Substitutions in a minibinder against a HicB family protein

An aspartate on a strand of the target lay at the centre of the binding site, met by a helix, a loop and a short strand of the binder. The target was a predicted nuclease of the RNase H fold, HicB family, from Lachnospiraceae, possibly a single domain of that protein. All structures and outcomes here were computed rather than measured.

Target sequence: MSNKIAYPVVLTPDECGYLVYVPAFNIDTSGENMADAMEMARDAIGIIGIEYQDQGIELPSVDSGKIVTEKDDIVTYVDIDFDTYRLKCDNKKVRKNVTIPYYLNVKAEKLGLNFSRILEEALLAKVGY

Starting binder, 63 residues: SFEAFLRYLVREGMLPPSIAEYYIRLLRRGEISEKEKAMARRVYERAKKRPPGQRRVHPFPLR

The aspartate was target D28. Binder R56 and H58 formed backbone hydrogen bonds along its strand, and binder R50 formed a salt bridge with it. From the binder's third helix, R42 and R46 paired with target D14 and E70, while the binder's tail lay against a target helix bearing M40, D43 and I47. Each trial was made on the running best, initially the starting design.

Trial 1. R56I changed a binder strand residue that made backbone hydrogen bonds with target N26 and D28, rested against I27 and I48, and formed a salt bridge with E51. Predicted binding was essentially unaffected, and the substitution was not kept. Isoleucine lost the salt bridge but preserved the backbone bonds and both nonpolar contacts. The positive charge therefore appeared dispensable, at least with a hydrophobic, strand-favoring replacement.

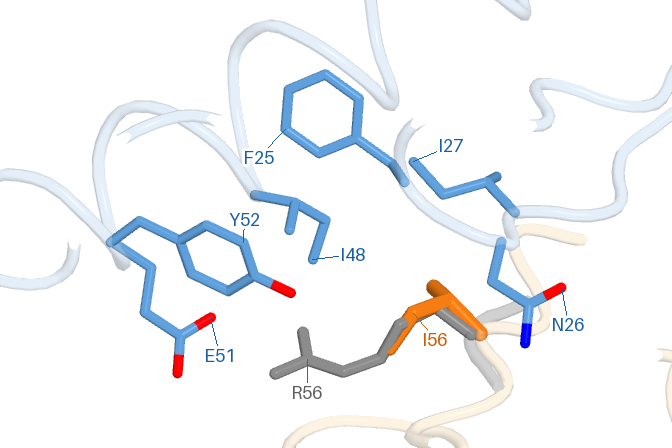
R56I is shown near target N26, I27, I48 and E51, with the old side chain in gray, the new one in orange and target residues in blue. Each close-up shows one of several predicted models, with close polar atoms joined by dashes; the description keeps to bonds found in a majority of the models.

Trial 2. V57A shortened the next residue of the binder strand, which only grazed target D28. Predicted affinity decreased sharply relative to the running best, and the variant could not be placed reliably on the target. So slight a contact did not explain the loss. Valine favors extended backbone more than alanine does and may have held the strand in shape for pairing.

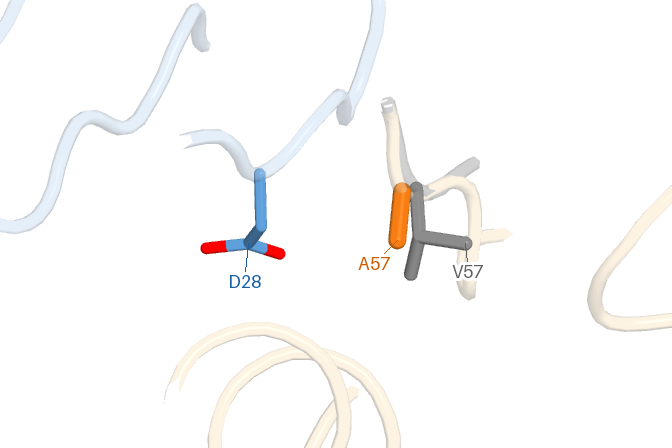
V57A is shown beside target D28.

Trial 3. R56D put an acid in place of the binder arginine that lay against target I27 and I48 and paired with E51. The binder ended up binding far worse in the prediction, with no dependable bound arrangement. Since isoleucine had been tolerated, loss of the salt bridge alone was an unlikely cause. Aspartate probably repelled E51, covered the two isoleucines poorly and weakened the strand.

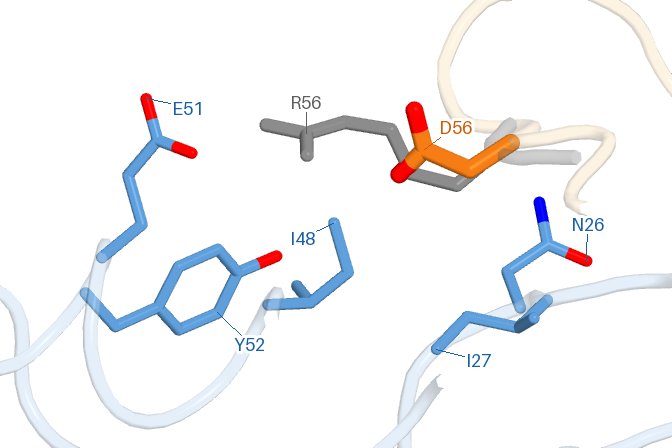
R56D is shown near target N26, I27, I48 and E51.

Trial 4. P61F replaced a proline in the binder's tail that rested on target M40. The modelled association was strongly disfavored relative to the running best. Phenylalanine found no lasting contact with the target, and binder R46 no longer nestled against target T12. The proline ring may have both fitted M40 and fixed the path of the tail, which a larger side chain on a freer backbone could not reproduce.

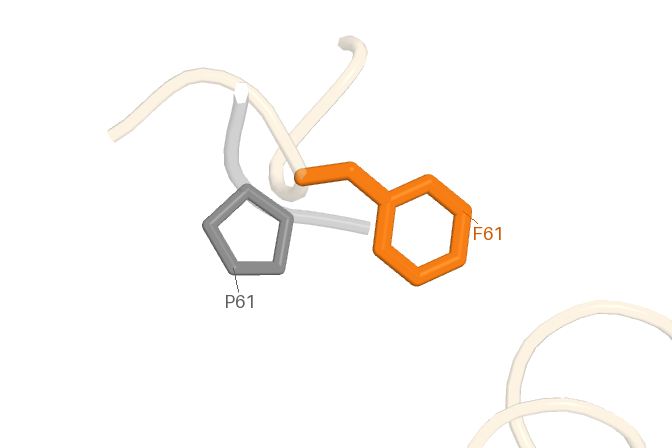
P61F is shown with the old binder laid onto the new pose and no target residue close enough to be drawn.

Trial 5. F60L exchanged an aromatic residue in the binder's tail, in marginal contact with target M40, for a smaller aliphatic one. Computed affinity moved upward, and this variant became the running best. Leucine touched M40 just as lightly, so the contacts did not account for the gain. It may have been easier to accommodate while remaining hydrophobic.

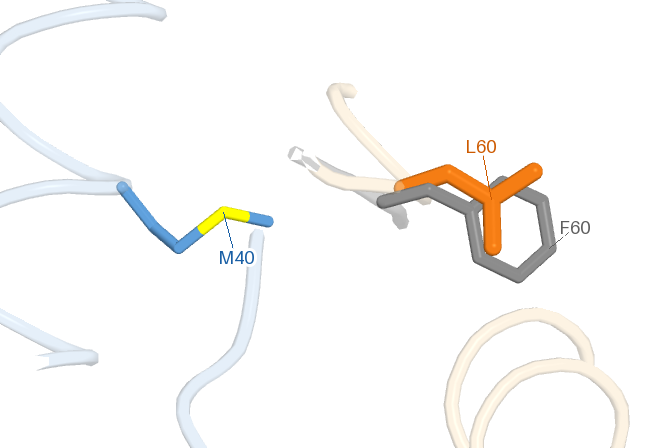
F60L is shown beside target M40.

Trial 6. V57A was tried again, now on the binder containing L60, where the valine brushed target I27 and D28. The variant was predicted to bind far worse than the running best, and its position on the target was uncertain. The same loss in both backgrounds supported the inference that valine had a structural role in the binder strand.

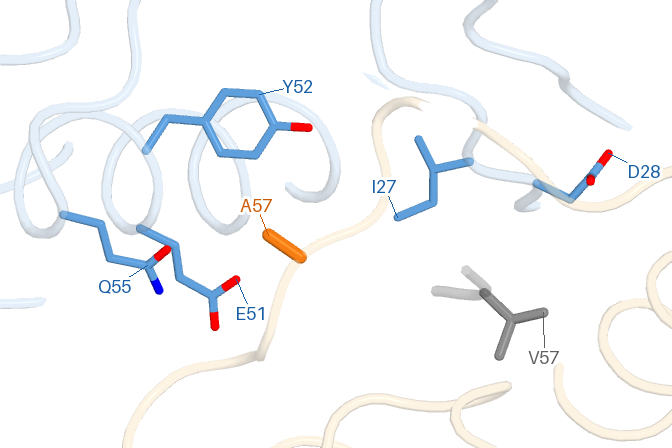
V57A is shown near target I27, D28, E51 and Y52, with the variant laid onto the earlier design's pose.

Trial 7. H58S altered a binder strand residue that made backbone hydrogen bonds to target D28 and T29 and fitted against T29, M40, D43 and A44. Predicted binding suffered severely. Serine retained the hydrogen bonds but lost the packing, and the binder shifted on the target. Backbone pairing thus seemed insufficient without a side chain large enough to fill the space between the target's strand and helix.

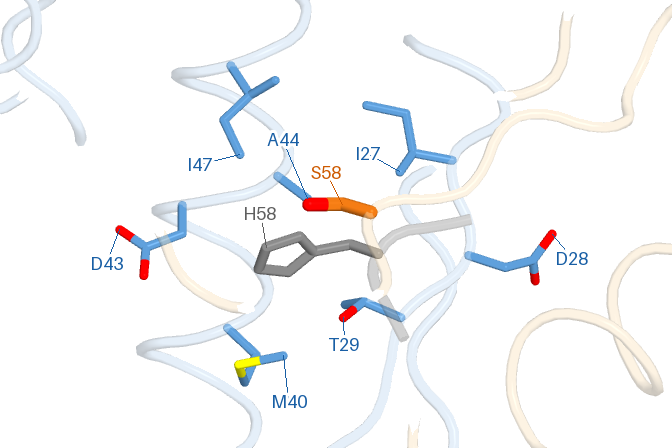
H58S is shown among target D28, T29, M40, D43 and A44.

Trial 8. L62A trimmed the binder tail residue that lay against target I47. Computed affinity decreased steeply from that of the running best, and no trustworthy complex emerged. Alanine was probably too short to cover I47, which suggested that this hydrophobic contact anchored the end of the tail.

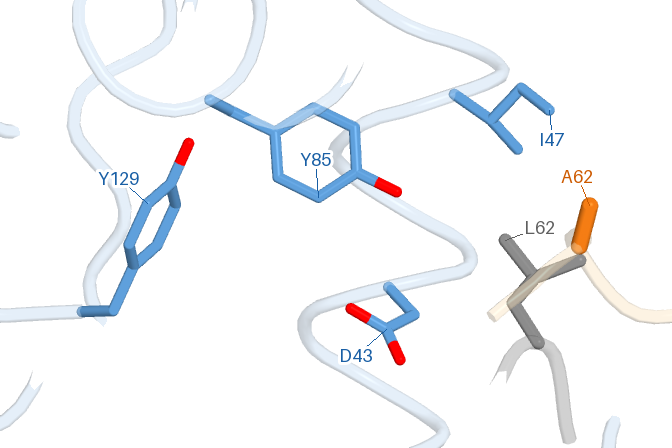
L62A is shown near target D43, I47 and Y85.

Trial 9. L60N placed a polar amide of similar size where the binder's leucine skimmed target M40. The binder ended up with far worse predicted binding and no well-defined placement. Both phenylalanine and leucine had supported a complex, so hydrophobic character seemed to matter here, although the light contact did not show why.

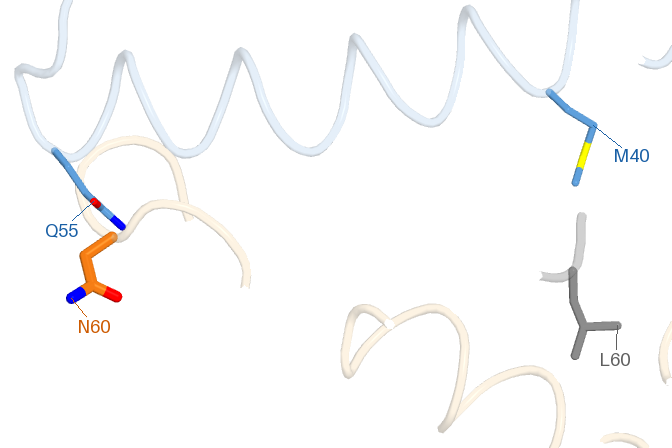
L60N is shown near target M40 and Q55, with the variant laid onto the earlier design's pose.

Trial 10. P59V changed the binder proline just after the strand, which had no persistent contact with the target. The predicted association was disfavored relative to the running best, though less severely than with P61F. Valine made no persistent contact either. The cost was presumably conformational, since proline restricts the backbone and may have directed the tail toward the target helix.

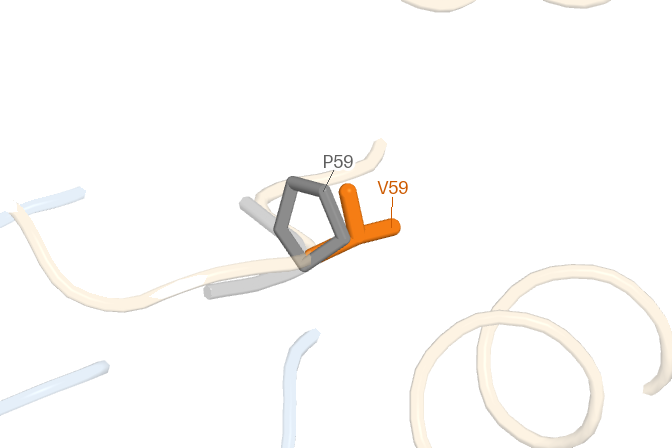
P59V is shown with no target residue close enough to be drawn.

Trial 11. A47E introduced an acid into the binder's third helix, where alanine sat against target D28. Modelled affinity moved far downward, and the variant had no reliable binding position. Glutamate probably crowded this close approach and set a negative charge beside D28. The trial did not separate the effects of size and charge.

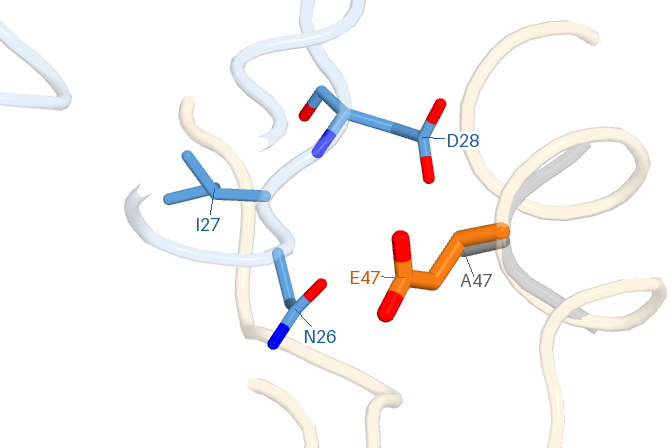
A47E is shown near target N26, I27 and D28, with the variant laid onto the earlier design's pose.

Trial 12. H58L put leucine in place of the binder histidine that paired with the target strand and lay against T29, M40, D43 and A44. The variant was predicted to bind much like the running best and was not adopted. Leucine kept the backbone bonds and the packing with M40, D43 and A44, though not with T29, while binder P16 gained contact with target I48. Taken with H58S, this suggested that the position needed bulk more than histidine's polar ring.

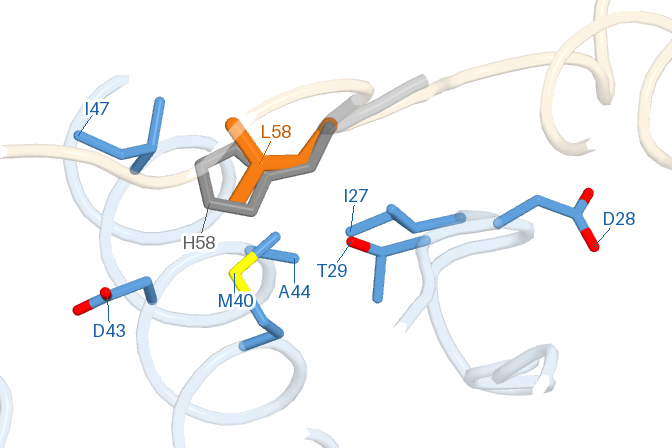
H58L is shown among target D28, T29, M40, D43 and A44.

Trial 13. R55E reversed the charge of a binder loop residue that made only glancing contact with target N26. Predicted binding suffered greatly, and the arrangement of the complex was left in doubt. The lost contact was too slight to explain this. An added acid may have been repelled by a site that already carried D28 and E51, or may have disturbed the loop leading into the strand.

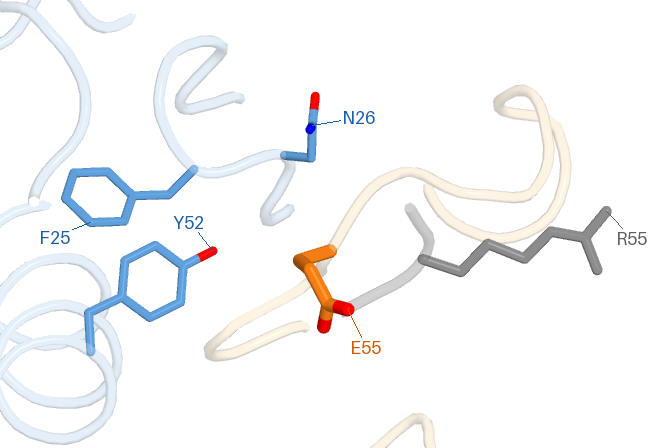
R55E is shown near target F25, N26 and Y52, with the variant laid onto the earlier design's pose.

Trial 14. L60S substituted a small polar residue for the binder leucine at the edge of target M40. Expected affinity decreased markedly against the running best, again without a credible bound structure. Both polar replacements had now fared far worse than leucine, whatever their size. A nonpolar side chain here may have helped organize the tail.

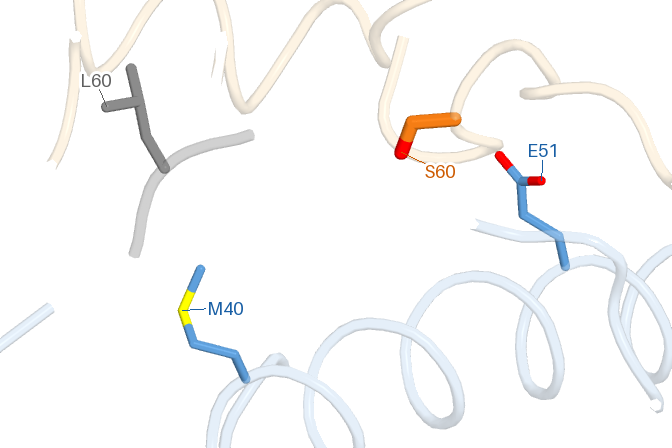
L60S is shown near target M40 and E51, with the variant laid onto the earlier design's pose.

Trial 15. S18H enlarged a residue in the binder's second helix that had no regular contact with the target. The binder ended up binding better in the prediction and became the running best. Histidine also stayed clear of the target, but binder P16 gained contact with target I48, and binder M39 lost contact with target C16. A small repositioning of the binder was a possible cause. However, the P16 contact had also appeared with H58L without benefit, so the gain remained largely unexplained.

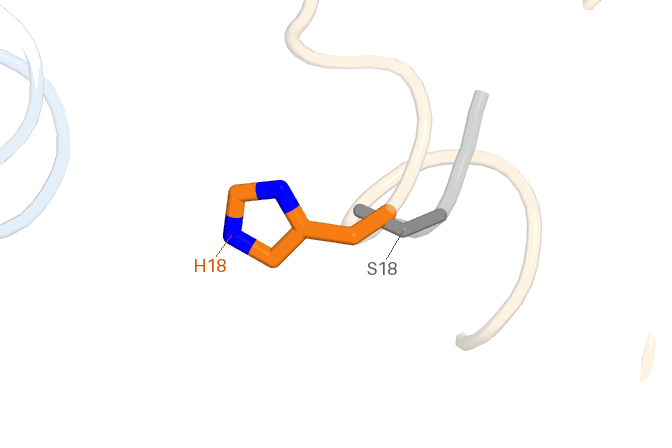
S18H is shown with no target residue close enough to be drawn.

Trial 16. P52E replaced a proline in the binder loop ahead of the strand, where it had no sustained target contact. The computed association was on par with the running best, which was retained. The new residue formed a backbone hydrogen bond to target N26. That bond may have been worth little, or may have been offset by a more flexible loop and the added negative charge.

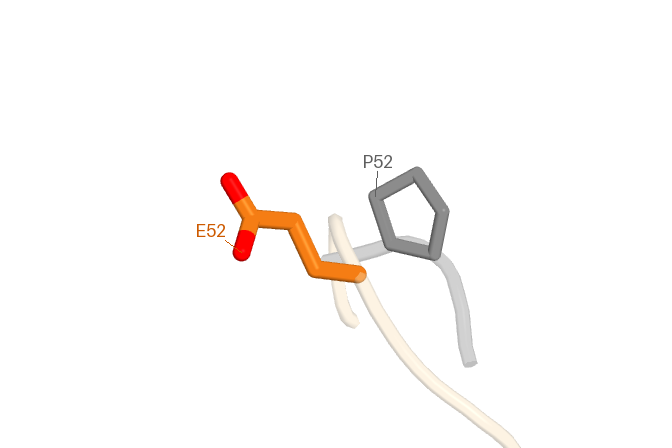
P52E is shown with no target residue close enough to be drawn.

The best design overall carried F60L+S18H. It was predicted to bind far better than the starting design, and its interface was modelled with confidence.

Final binder sequence: SFEAFLRYLVREGMLPPHIAEYYIRLLRRGEISEKEKAMARRVYERAKKRPPGQRRVHPLPLR

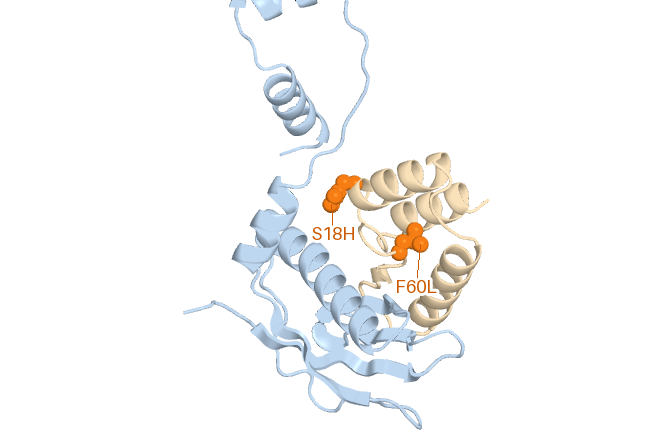
The whole final complex is shown with the target in pale blue, the binder in pale orange and the side chains that differ from the start as orange spheres.

For this target, the predictions favored a short binder strand paired with target N26 to T29 and supported by side-chain packing. Binder position 56 accepted arginine or isoleucine against target I27 and I48, position 57 preferred valine to alanine, and position 58 needed the bulk of histidine or leucine against target M40, D43 and A44. In the tail, the predictions favored prolines at 59 and 61, a hydrophobic residue at 60, with leucine the best tried, and leucine at 62 against target I47. Histidine was preferred to serine at 18, apparently through an indirect effect. Binder R42, R46 and R50 formed salt bridges with target D14, E70 and D28 in both the starting and final designs, but were never substituted, so their importance was untested.

The predictions argued against acids at binder positions 47, 55 and 56, although glutamate was tolerated at 52. They also disfavored small side chains at 57, 58 and 62, polar ones at 60, and the replacements tried for the tail prolines. Several of these sensitive positions made little contact with the target, so a sparse contact was no assurance that a residue could be changed freely.